# Fitting a minibinder to a CBS domain-containing protein

The surface this binder covers is a stretch of hydrophobic side chains, drawn from helices, a loop and nearby strands, with charged residues among them. It belongs to a CBS domain-containing protein from Bacillota, and the sequence here may be just one domain of it.

Target: MKAKDIMTRNVITVRADDTIENVTNLLLEHDISGVPVVDDEKKVIGIVSETDLIYKDKNIDIPAYFPFLGGYILLESMKKFEKQLKKMAGYKVKDIMSEKVITINESKEIREVVNTMLNNNINRIPVVNDDEKVVGIIARSDVLRNI

Starting binder, 65 residues: MSKEEKKKLKKFFKKLIKIKKRSLKRQGRLNKEQEEFVNKVLESVEKGIPSLAVYFPFLQSLLNQ

The binder meets the target mainly through its first and third helices. Nothing here is measured in a lab: the structures and the verdicts on them are all computed predictions. Each candidate makes one or more swaps in the baseline, the best design so far.

## The third helix and the first helix's contact face

Problem: What is V54→P likely to do to binding?

Solution: Likely enhance it, so this becomes the baseline. Both valine and proline at this third-helix position only graze target Y72, leaving the gain unexplained by contacts.

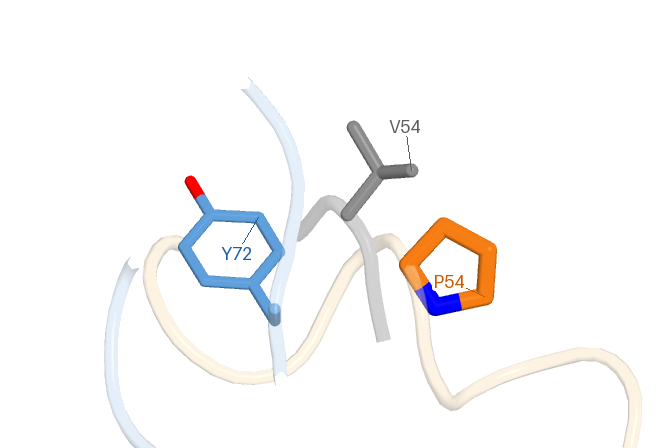
V54→P beside target Y72, with the old side chain gray, the new one orange and the target blue. Throughout, dashed lines are the polar contacts of just the one model drawn; only those that persist from model to model count as bonds in the text.

Problem: With L9→V/S23→Y/A53→I, would the binder hold the target more firmly?

Solution: Yes, more firmly, the prediction says, and all three swaps carry forward. On the first helix, serine 23 meets only target E50, whereas tyrosine's broad ring also reaches T51, I54 and Y55. Binder I53 adds hydrophobic contact with target M78, while the smaller V9 still rests on target L85 and K86. The added coverage plausibly helps, though no swap is isolated.

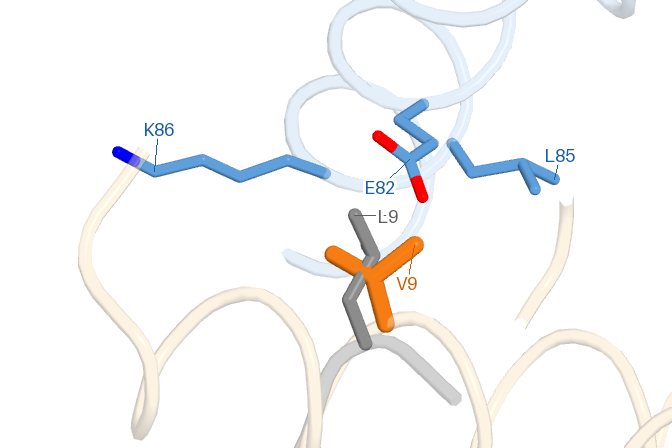
L9→V with target E82, L85 and K86.

Problem: Is binding better after F12→L/R22→I/I53→S, or not?

Solution: No, it is predicted to be far worse. Binder F12 lies against target I20, E21, M88 and A89, of which leucine keeps only A89. Isoleucine cannot reproduce R22's salt bridges to target D31 and E50, or its hydrogen bonds to the target backbone at L27 and I32. Serine 53 trades target M78 for L74. Any of these losses could contribute.

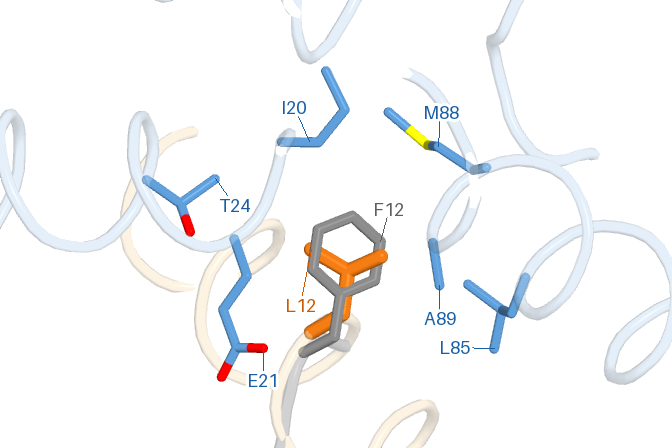
F12→L among target I20, E21, T24, L85, M88 and A89.

Problem: Does V9→I/I49→A favor or disfavor binding?

Solution: It disfavors binding in the model. Isoleucine 9 keeps valine's contacts with target L85 and K86, but alanine 49, on the third helix, falls short of target M78, F81 and E82. That lost packing is the likelier cause.

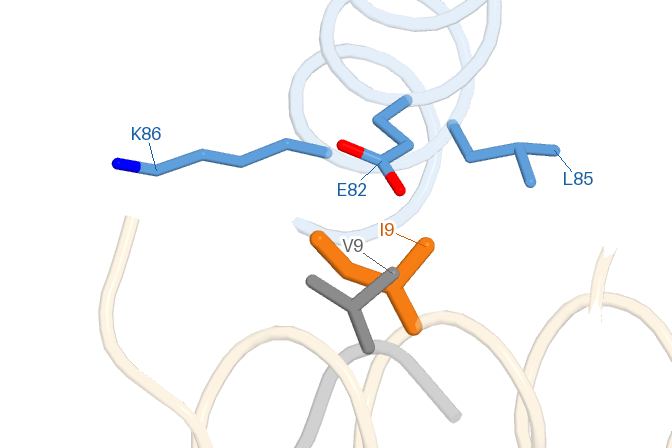
V9→I with target E82, L85 and K86.

Problem: What does V9→H/R22→F/P50→R/I53→E do to binding?

Solution: It greatly weakens predicted binding. The binder can no longer be placed reliably, so its new contacts are unknown. Phenylalanine cannot form R22's salt bridges, and positions 9 and 53 turn polar where they had faced target L85 and M78, but the blame cannot be divided.

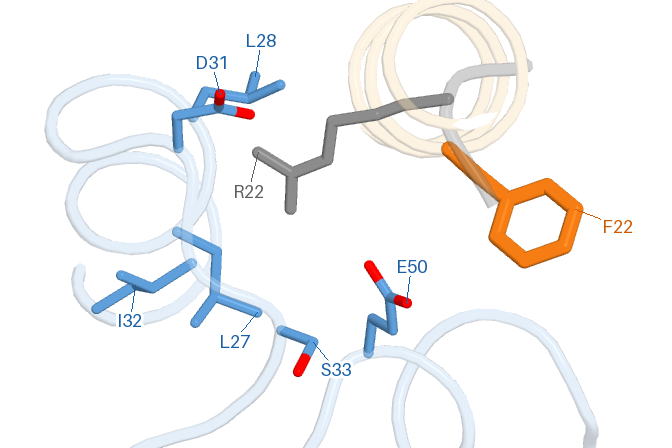
R22→F, laid onto the earlier design's pose, near target L27, D31, I32 and E50.

Problem: Where does K6→R/Y23→D/I53→V land relative to the baseline?

Solution: Below it, as computed. Aspartate 23 gives up tyrosine's wide contact and puts a negative charge beside target E50, which probably repels it. Valine 53 meets target L74 instead of M78. Binder R6 gains a salt bridge to target E82, without rescuing the combination.

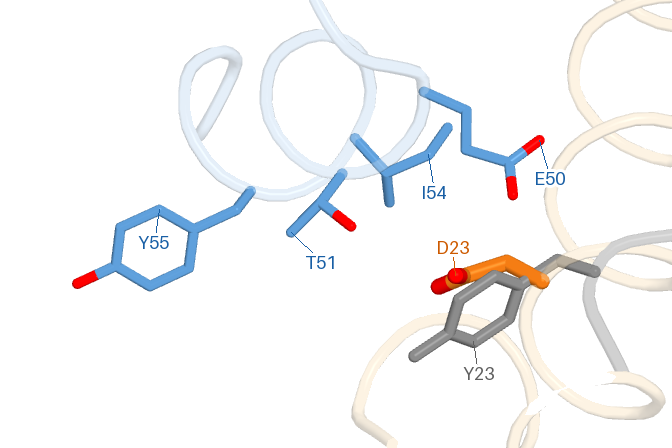
Y23→D with target E50, T51, I54 and Y55.

## Around the target's I60 and I62 loop

Problem: What is V9→I/K18→T/F56→H/P57→H likely to do to binding?

Solution: Likely diminish it. Binder F56 leans on target M78, whereas histidine hydrogen-bonds to the target backbone at I62 and P63. Such bonds must compete with water and may not repay the lost hydrophobic contact. The other swaps change less at the interface: I9 stays on target L85 and K86 and also meets E82, T18 keeps target L28, and position 57 still has no stable partner.

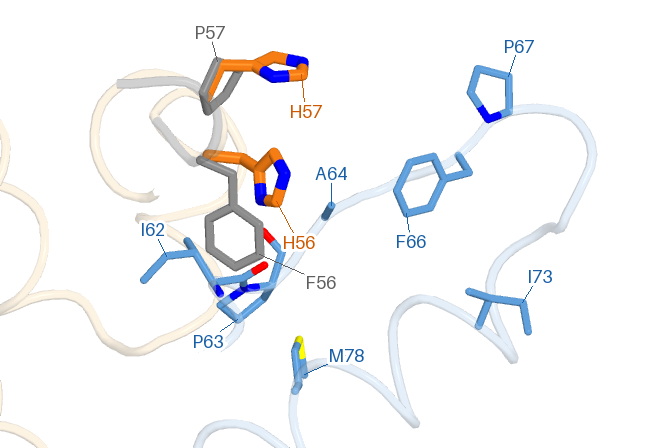
F56→H/P57→H near target I62, P63, A64 and M78.

Problem: Would I49→M/L63→F give the binder a firmer hold?

Solution: Yes, a firmer hold is predicted, and this is the new baseline. Flexible methionine preserves position 49's contacts with target M78, F81 and E82. Near the third helix's end, F63 reaches target I60 and I62, where leucine has no lasting contact, and binder L59 also settles against I62. Covering this hydrophobic loop may explain the gain, though methionine could share the credit.

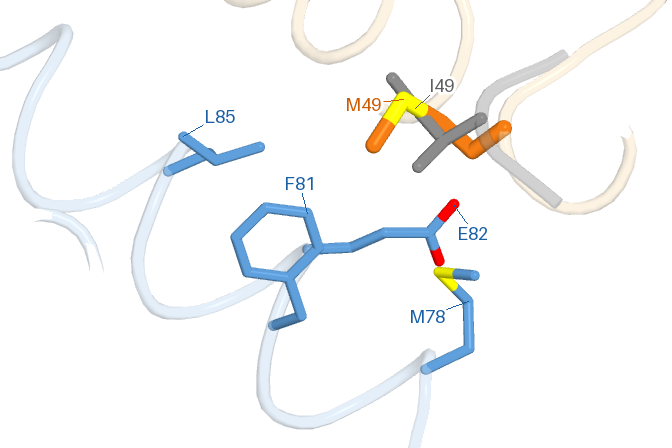
I49→M with target M78, F81, E82 and L85.

## Along the first helix and across to the third

Problem: Is binding better after L16→I/K20→R/R22→A/R26→H?

Solution: No, the modelled binding is worse. Binder R22 and R26 both pair with target D31 and E50, and their replacements hold on to nothing. R20 gains a salt bridge to target E50, apparently too little to compensate. Position 16 also shifts from target M88 to I54 and I60, while binder Y23 loses target T51 and I54.

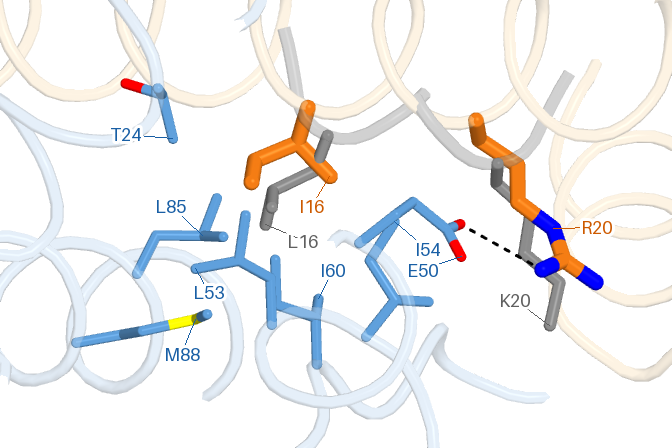
L16→I/K20→R near target E50, I54, I60 and M88.

Problem: Does E5→A/F13→Y work for or against binding?

Solution: Strongly against it, by prediction, with no trustworthy placement of the binder. Alanine cannot keep E5's salt bridge to target K86. Tyrosine adds a hydroxyl to a ring that had rested on target F81 and L85, where burying a polar group could be costly. Either swap, or both, may be responsible.

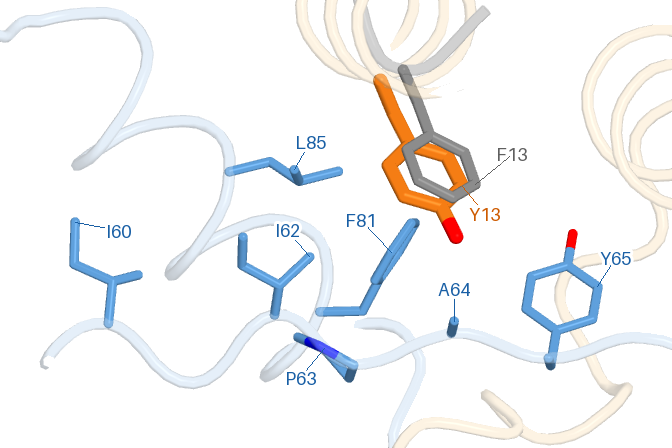
F13→Y near target I62, F81 and L85.

Problem: What does M49→S/P54→I/F63→W do to binding?

Solution: It is expected to weaken binding. Serine 49 loses target M78, F81 and E82, as alanine does. The bulkier W63 keeps target I60 but not I62. Binder I54 merely brushes target Y72, and it replaces a proline that helped on its own.

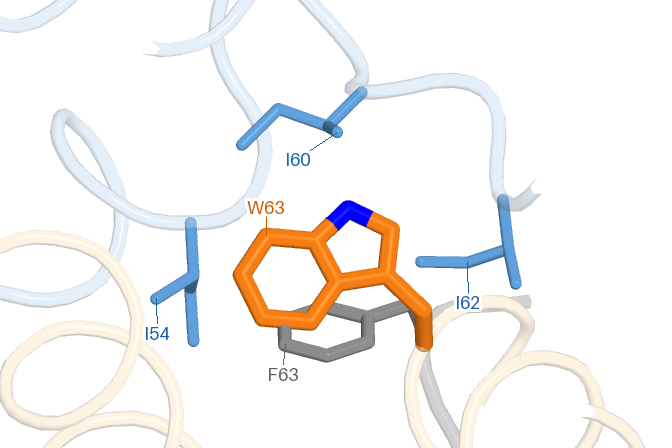
F63→W with target I54, I60 and I62.

Problem: Where does K6→R/K15→A stand against the baseline?

Solution: On par in the prediction, so the baseline stays. Binder R6 forms a salt bridge to target E82. Alanine gives up most of K15's packing on target T24, N25 and L28, along with its hydrogen bond to N25. The effects may cancel, or both may be small.

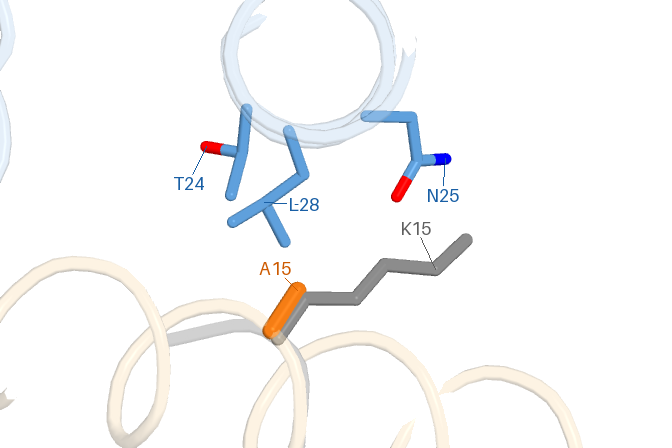
K15→A with target T24, N25 and L28.

## Facing the target's E21 and I54 helices

Problem: What is L16→Y likely to do to binding?

Solution: Likely nothing, and it is not kept. Tyrosine retains target M88, adds I54 and I60, and hydrogen-bonds to the I54 backbone. Meanwhile, binder V9 and F12 lose target E82 and E21, respectively. Extra contacts at one position need not improve the whole interface.

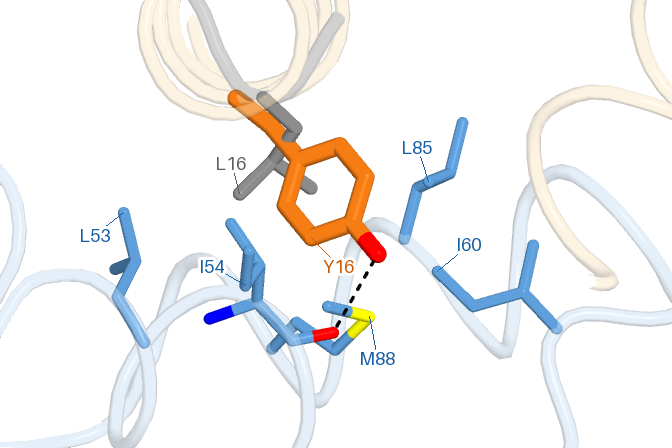
L16→Y among target L53, I54, I60, L85 and M88.

Problem: With I19→L/Q60→R, would the binder grip more firmly?

Solution: No, about as firmly as before in the model, leaving the baseline unchanged. Leucine 19 keeps target L28 and E50 while exchanging T24 for L27, L53 and I54. On the third helix, R60 hydrogen-bonds to the target backbone at I62 and P63. Binder R26 loses its salt bridge to target E50, perhaps offsetting these gains.

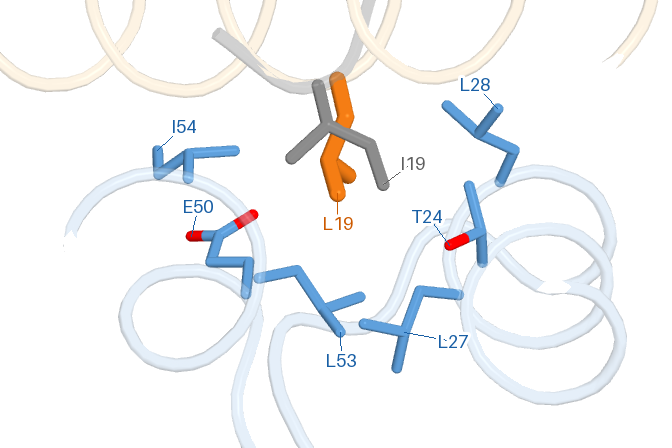
I19→L with target T24, L27, L28, E50, L53 and I54.

Problem: Is binding better after F12→G/Q60→I, or not?

Solution: No, computed binding is far worse. Position 60 still touches target I62, but glycine loses F12's whole footprint on target I20, E21, T24, M88 and A89, and may also loosen the helix. That makes F12→G the stronger suspect.

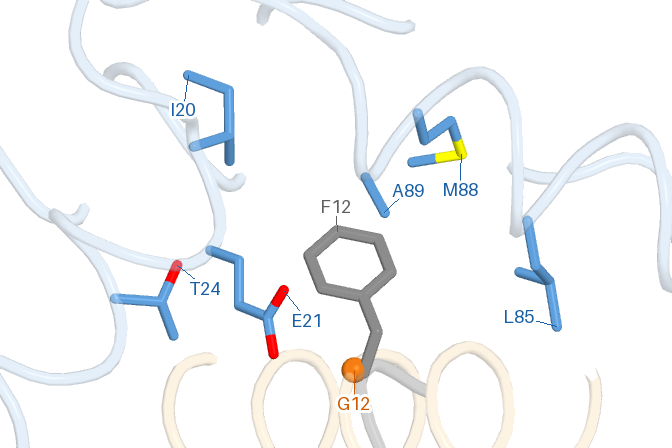
F12→G among target I20, E21, T24, L85, M88 and A89.

Problem: Does I19→A favor or disfavor binding?

Solution: It is predicted to disfavor binding. Isoleucine fits against target T24, L28 and E50, while alanine only skims L28 and I54. Since the candidate with leucine here holds steady, this lone swap suggests that position 19 needs hydrophobic bulk more than one exact shape.

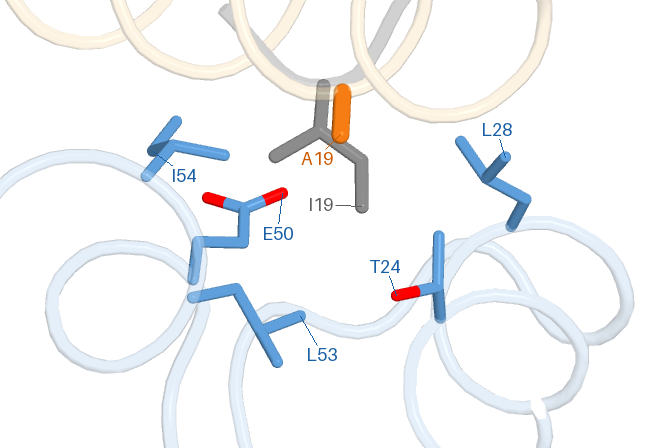
I19→A with target T24, L28, E50, L53 and I54.

Problem: What does K6→R/K8→Q/K15→A/P50→E do to binding?

Solution: It strengthens predicted binding, and all four swaps are kept. Binder K8 has no consistent partner, whereas glutamine touches and hydrogen-bonds to target E21. A15 again sheds lysine's contacts, and R6 and E50 on the binder only graze target E82 and M78, respectively. Because K6→R/K15→A alone is neutral, the gain seems to need K8→Q, P50→E or both. The new hydrogen bond is the most visible explanation.

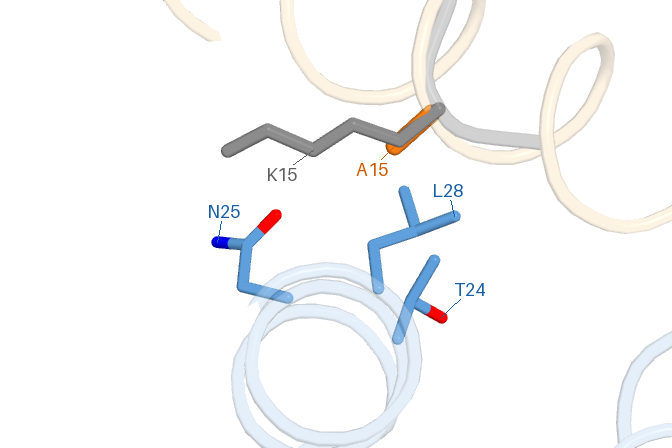
K15→A beside target T24, N25 and L28.

## The whole interface

That candidate is the best overall, and it is predicted to bind far better than the start. It carries K6→R/K8→Q/L9→V/K15→A/S23→Y/I49→M/P50→E/A53→I/V54→P/L63→F.

Final binder: MSKEERKQVKKFFKALIKIKKRYLKRQGRLNKEQEEFVNKVLESVEKGMESLIPYFPFLQSLFNQ

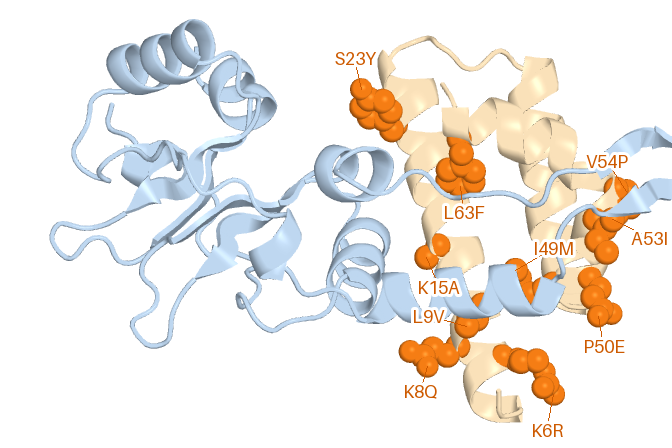
The final complex, with the target pale blue, the binder pale orange and side chains that differ from the start as orange spheres.

On the binder's first helix, the predictions favor a substantial hydrophobic face: F12 against target I20, M88 and A89, F13 against target F81 and L85, and isoleucine or leucine at 19 against target L28. Further along, they favor Y23 spread over target E50, T51, I54 and Y55, with arginines at 22 and 26 to meet the target's acidic D31 and E50. A polar Q8 appears to suit target E21.

On the third helix, they favor proline at 54, methionine or isoleucine at 49 near target F81, I53 and F56 near target M78, and F63 on the loop around target I60. Most of these preferences come from combined swaps, so they are less certain than those for proline at 54 and bulk at 19.

Binder positions 15 and 16 appear to tolerate some change. The predictions argue against shrinking binder positions 12, 19 or 49, removing the arginines at 22 and 26, placing an acid at 23 beside target E50, or making the rings at 13 and 56 more polar.